# Substitutions in a nanobody against a SnoaL-like protein

The target was a SnoaL-like domain-containing protein from Pseudomonadota.

Target sequence: MTEAANRAVVERYARAWEAGDLAALRACYHPDFTLHYFGDHSLAGDHVGLAAALAALVEVSRRTRRRLVRIIDVMAGPERAAVIAREAFERDGVVAELDRVLVYRIADDLLVECWVHDGDQALVDSFLRD

Starting nanobody, numbered sequentially: EVQLLESGGGEVQPGGSLRLSCAASGFTVSDDYMSWYRQAPGKQREWVSTIRWDGKIFYAESVKGRFTISRDNAKNTLYLQMSSLRAEDTAVYYCAKRFPYFDLLNPEDLAYWGQGTLVTVKP

Computed backbone of the complex, before any changes:
Amino acid sequence: MTEAANRAVVERYARAWEAGDLAALRACYHPDFTLHYFGDHSLAGDHVGLAAALAALVEVSRRTRRRLVRIIDVMAGPERAAVIAREAFERDGVVAELDRVLVYRIADDLLVECWVHDGDQALVDSFLRD
Amino acid sequence: EVQLLESGGGEVQPGGSLRLSCAASGFTVSDDYMSWYRQAPGKQREWVSTIRWDGKIFYAESVKGRFTISRDNAKNTLYLQMSSLRAEDTAVYYCAKRFPYFDLLNPEDLAYWGQGTLVTVKP
């Protein structure tokens, strides 16, 4: 994949995410998509295949009422692309904003792998505890 | 219980205008994303416009400049003002509330939908 091709894919993803265009957002994912979630909680680890990865993201959203505040930036290189996003988490009356770097691998013009890197992992862990 | 009731559809001449309404109950229209989708005969449901909880607004390219989404928080109602209507705008229009928790699953599973209101633009 070229840097320009990778940029086009992640820009398409970021715009669909911002607009709430759910069909366009879902269409960005490769069927083999793998999600890597870090931290010390029950959702941490590798979620292999699109169904498992989306189920994990749904459960993160269920626990935290996760919302996109804004897309801060989109970056792309020849092997990876990234989205820097500000999200809001809410749980048990506690609300926090946090910045995340979503690193993607792209194949066939689709997102095939994602590593979720959080600037404050301890905070994320506290929101995702069982 | 979330309920969405669309109204305001009808027949119009090309170049005409309509205002669609979506009366919401069981939630506040400003709490998350509210959207309009449409489905022409034999086509898949397509996204038209969104207004976010923070007031940001987005449009599909095909309707940008002709359609205006808005909401009235006091009436708990979402609107779509359509102008410069074309034959290609003929469709059933649906109001949608996205689940705050389930934003990456199948689109039909990710939203509450109304029953729709038909807009017909005469040839």

Nothing was measured at the bench, so all structures and binding effects here are computed predictions.

## Step 1: Arg52 to Tyr, Asp54 to Phe

This CDR2 pair was predicted to be strongly deleterious. Arg52 had hydrogen-bonded to the backbone of target Leu68 and Val69, while Asp54 only grazed Val69. The variant could not be placed reliably, perhaps because tyrosine lacks arginine's multiple hydrogen-bond donors, though neither substitution was tried alone.

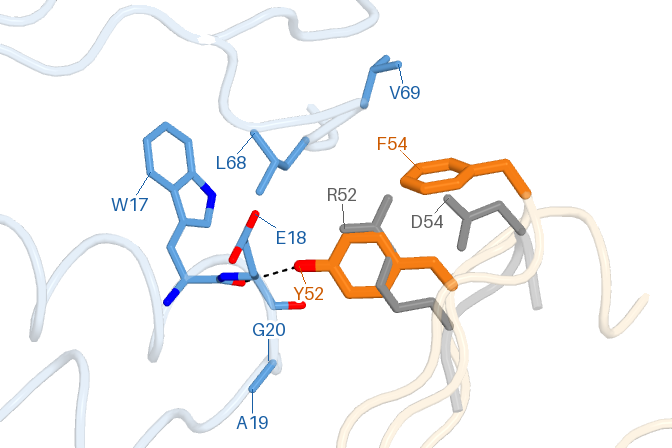
Arg52 to Tyr and Asp54 to Phe near target Leu68 and Val69, with old side chains gray, new ones orange and target residues blue. Here and below, any dashes link polar atoms that lie close in one sampled model; a bond that most other predictions lack is treated as absent in the text.

## Step 2: Leu110 to Ile

Isoleucine at this CDR3 position was predicted to be neutral and was not kept. Both isomers rested against target Leu22, although binder Pro107 lost contact with target Leu22 and Ala23.

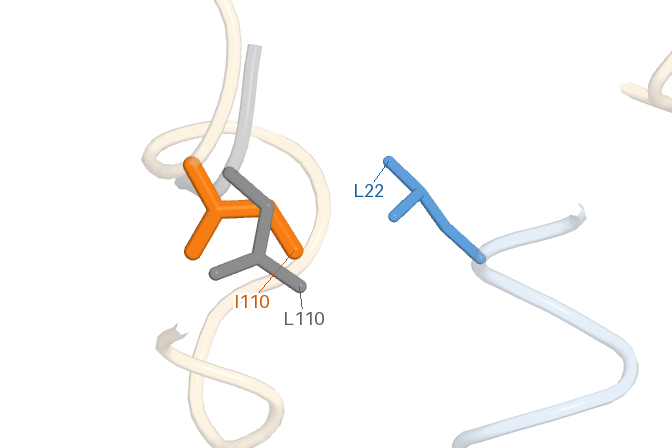
Leu110 to Ile beside target Leu22.

## Step 3: Tyr33 to Leu, Phe58 to Lys

Together these made a much poorer predicted binder. Tyr33 had covered target Ala19 and Gly20, and Phe58 had covered Glu18 and Ala19. No dependable binding arrangement emerged, possibly because removing both rings left that patch poorly covered.

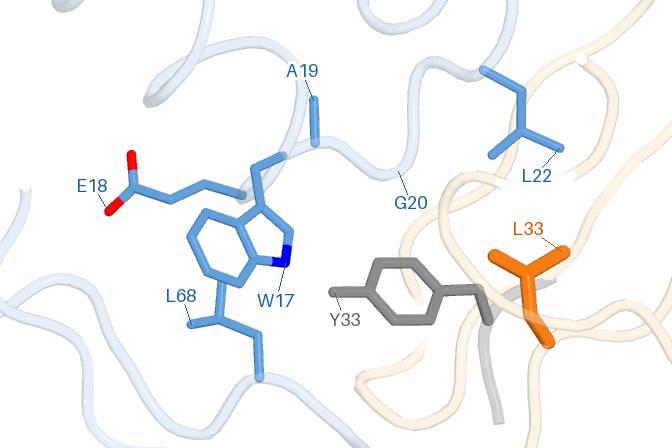
Tyr33 to Leu near target Ala19 and Gly20.

## Step 4: Phe58 to Tyr, Tyr101 to Ser

Predicted binding was essentially unchanged, and the pair was dropped. Tyr58 preserved the ring's contacts with target Glu18 and Ala19. Ser101 gave up the tyrosine's packing against target Ser61 and Arg62 and merely brushed Val58, suggesting that this ring was dispensable here.

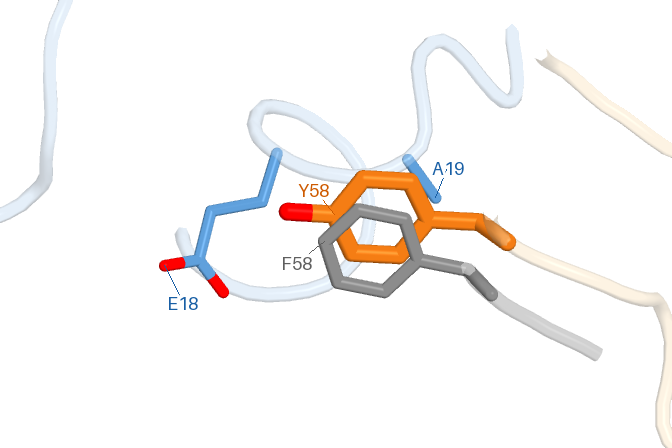
Phe58 to Tyr beside target Glu18 and Ala19.

## Step 5: Tyr33 to Arg

This CDR1 substitution was predicted to be deleterious. Tyrosine had lain against target Ala19 and Gly20, whereas arginine only skimmed Trp17 through Gly20. A flexible, charged chain probably suited these small residues poorly. A new salt bridge between binder Lys56 and target Glu18 did not compensate.

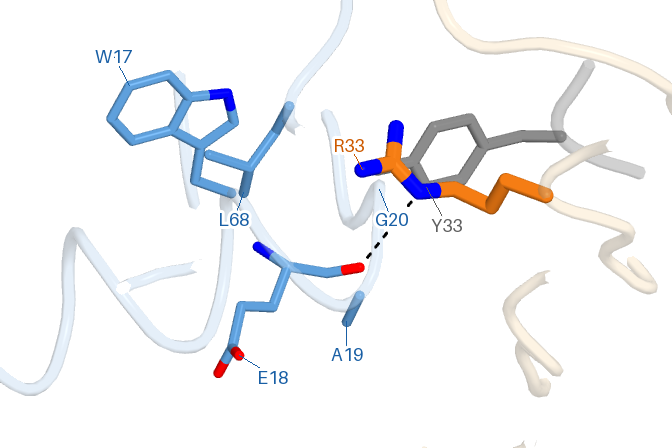
Tyr33 to Arg near target Trp17 through Gly20.

## Step 6: Lys56 to Glu

The charge reversal was predicted to be neutral and was set aside. Lysine had only glancing contact with target Val69 and Arg70, and glutamate had no lasting partner, consistent with a peripheral position.

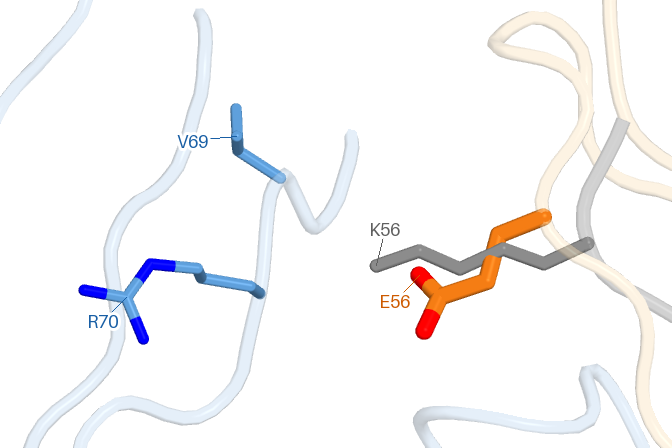
Lys56 to Glu near target Val69 and Arg70.

## Step 7: Thr50 to Phe, Leu105 to Phe

The result was a far poorer predicted binder. Thr50 had fitted against target Ala19 and hydrogen-bonded to its backbone, while Leu105 had met target Leu54. The modelled complex became uncertain. Phenylalanine cannot supply threonine's hydrogen bond, and either ring may have crowded the interface.

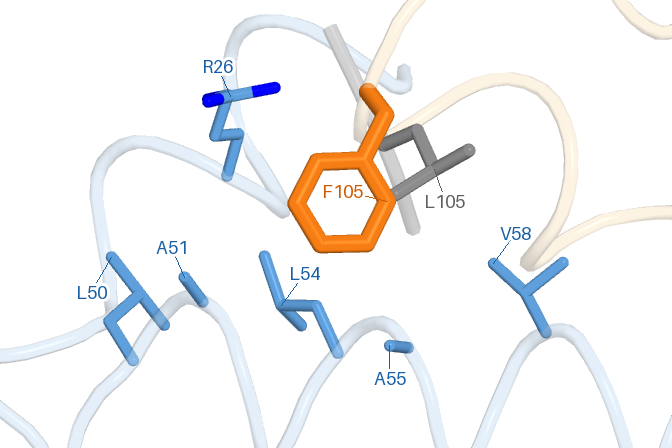
Leu105 to Phe near target Arg26, Leu50 and Leu54.

## Step 8: Phe58 to Trp

Enlarging this ring was predicted to be deleterious. Tryptophan still covered target Glu18 and Ala19, but binder Arg52 lost its hydrogen bond to target Leu68, and binder Pro107 left target Ala23. Since tyrosine had been tolerated, the bulkier indole may have disturbed the surrounding fit.

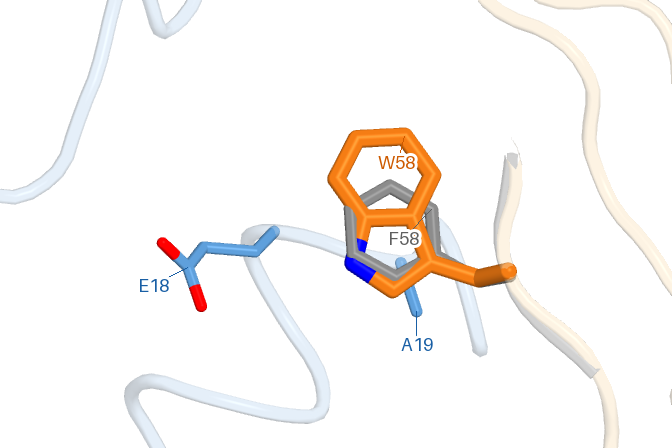
Phe58 to Trp beside target Glu18 and Ala19.

## Step 9: Arg98 to Gln

Glutamine gave a better predicted binder, which replaced the start as the best design so far. It retained arginine's contact with target Leu22 and added a hydrogen bond to the Gly20 backbone. Binder Tyr33 also bonded to the target backbone at Glu18, and binder Tyr37 at Gly20 and Leu22, although Pro107 lost its packing. The shorter, uncharged amide probably let this target segment settle closer.

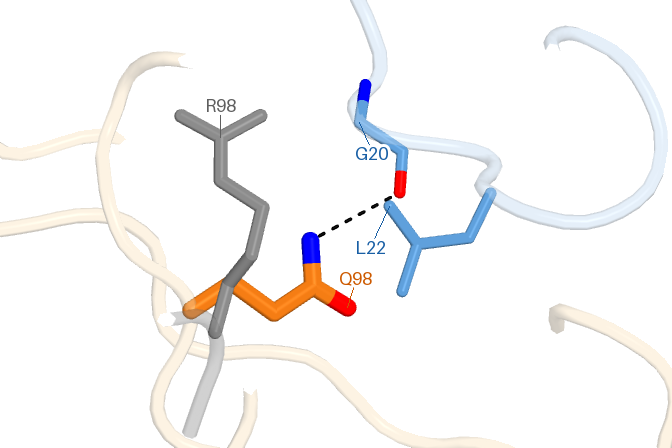
Arg98 to Gln beside target Gly20 and Leu22.

## Step 10: Thr50 to Phe, Trp53 to Arg

Added to the Gln98 design, these were predicted to be severely deleterious, leaving no trustworthy placement. The hydroxyl that bonded to target Ala19 was again removed, and a positive charge replaced the ring lying against target Arg67. Phe50 was suspect after step 7, but charge repulsion could also have contributed.

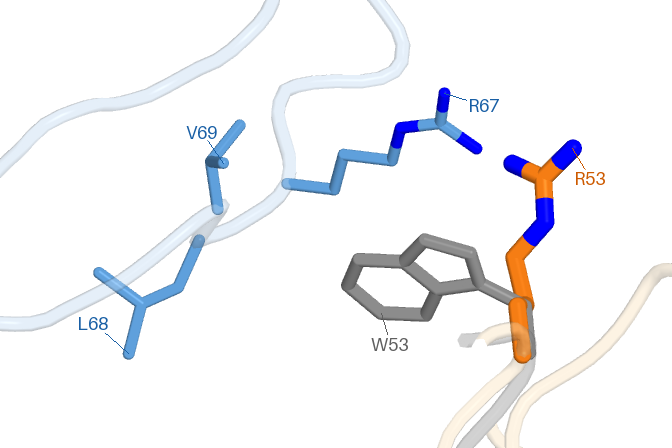
Trp53 to Arg near target Arg67, Leu68 and Val69, with the variant overlaid on the earlier pose.

## Step 11: Asp54 to Arg, Phe99 to Val

This pair was predicted to be neutral and was not retained. Arg54 traded a marginal contact with target Val69 for a salt bridge to Glu97, while neither residue at 99 engaged the target steadily. Binder Trp53 gained contacts, but Tyr33 and Arg52 lost hydrogen bonds to target Glu18 and Val69, respectively, so gains and losses may have cancelled.

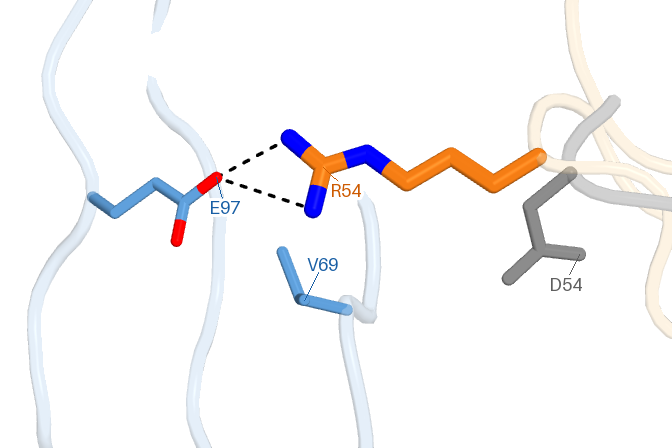
Asp54 to Arg with target Val69 and Glu97.

## Step 12: Phe102 to Pro, Leu110 to Tyr

These CDR3 substitutions were predicted to be beneficial and joined Gln98. Phe102 had touched target Leu25, whereas proline met Leu22. Leu110 had by then no stable contact, but tyrosine reached target Leu22 and Ala23. Binder Tyr101 and Leu105 picked up target Arg62 and Leu50, respectively. Better enclosure of the hydrophobic Leu22 plausibly outweighed the loss of binder Tyr37's hydrogen bonds, though neither substitution could be credited alone.

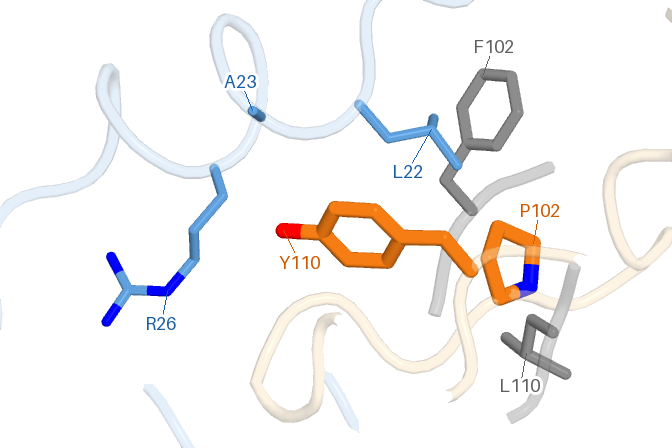
Phe102 to Pro and Leu110 to Tyr near target Leu22, Ala23 and Arg26, with the old binder overlaid on the new pose.

## Step 13: Ile57 to Leu, Tyr101 to Phe

The variant was a comparable predicted binder, leaving the best design so far unchanged. Position 57 had no persistent contact either way. The ring at 101 moved from target Val58, Ser61 and Arg62 to Leu25, Leu57 and Arg66, apparently exchanging one adequate surface for another.

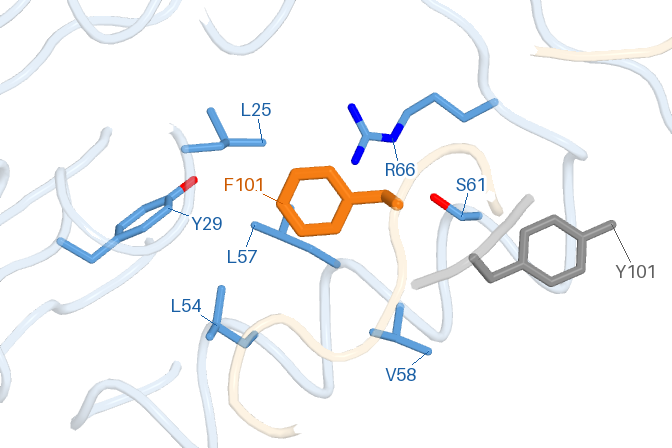
Tyr101 to Phe near target Leu25, Leu57, Val58, Ser61 and Arg66.

## Step 14: Tyr33 to Ile, Phe99 to His

This combination made a better predicted binder and was carried forward. Ile33 surrendered tyrosine's contacts with target Glu18 through Gly20 and scarcely reached Arg67. His99, like phenylalanine, had no steady target partner. Elsewhere, binder Tyr37 regained its bond to target Gly20, and binder Leu105 met target Arg26. The substituted residues' own contacts did not explain the gain, which may have been indirect.

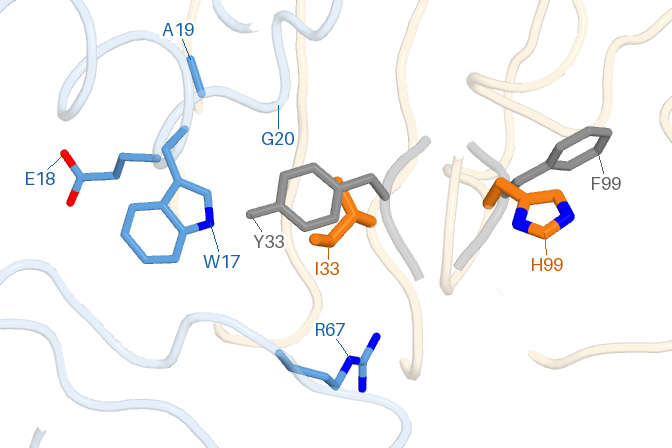
Tyr33 to Ile and Phe99 to His with target Trp17 through Gly20 and Arg67.

## Step 15: Asp32 to Tyr, Ile33 to Arg

These were predicted to be deleterious and were discarded. Asp32's salt bridge to target Arg67 gave way to a faint tyrosine contact. Arg33 bonded to the backbone of target Trp17 and lay against Gly20, whose hydrogen bond passed from binder Tyr37 to Gln98. Losing the charge pair was a plausible cost, but Arg33 had also been unfavorable alone.

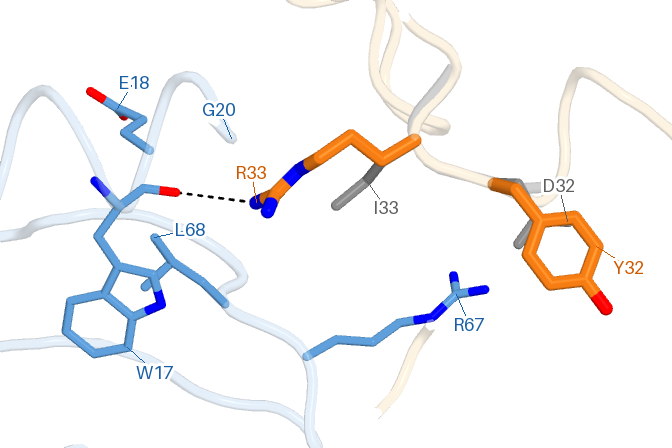
Asp32 to Tyr and Ile33 to Arg near target Trp17, Gly20 and Arg67.

## Step 16: Tyr101 to Glu, Leu105 to Ile

A poorer predicted binder resulted, so neither was kept. Glu101 formed a salt bridge with target Arg65 but lost Val58. Ile105 held target Leu50 and Leu54 but lost Arg26 and Ala51. The new charge pair apparently could not repay the reduced packing.

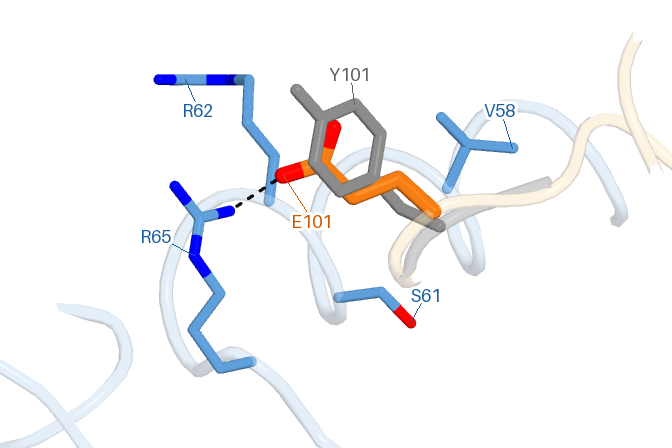
Tyr101 to Glu near target Val58, Ser61, Arg62 and Arg65.

## The final design and what the target wants

The best design overall came from step 14, combining Tyr33 to Ile, Arg98 to Gln, Phe99 to His, Phe102 to Pro and Leu110 to Tyr. It was a far better predicted binder than the start, with a confidently modelled interface.

Final sequence: EVQLLESGGGEVQPGGSLRLSCAASGFTVSDDIMSWYRQAPGKQREWVSTIRWDGKIFYAESVKGRFTISRDNAKNTLYLQMSSLRAEDTAVYYCAKQHPYPDLLNPEDYAYWGQGTLVTVKP

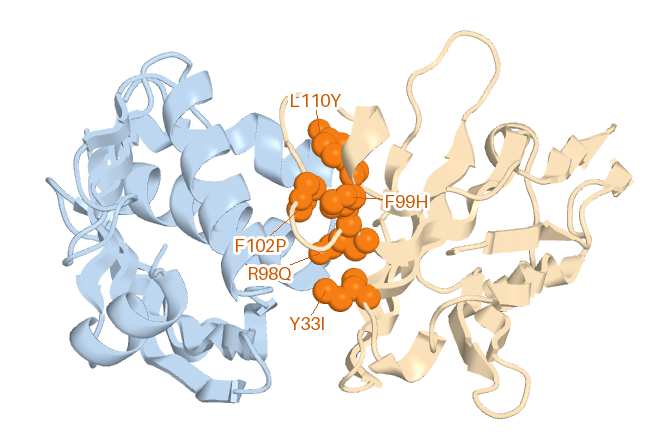
The final complex, with the target pale blue, the binder pale orange and substituted side chains as orange spheres.

The predictions favored hydrophobic CDR3 coverage of the target's helices: binder Pro102, Leu104 and Tyr110 around target Leu22, and Leu105 against target Leu50 and Leu54. They also favored hydrogen-bond donors to the target backbone at binder Tyr37, Thr50 and Arg52, and glutamine over arginine at 98. Binder Trp47 and a single aromatic ring at 58 covered target Ala19, while acidic Asp32 and aromatic Trp53 engaged target Arg67.

Arginine at 33 and tryptophan at 58 were each disfavored, as were pairs that put phenylalanine at 50, removed Arg52 or stripped the rings from both 33 and 58. No variant that added a salt bridge improved predicted binding, so close packing and backbone hydrogen bonds looked like the better priorities.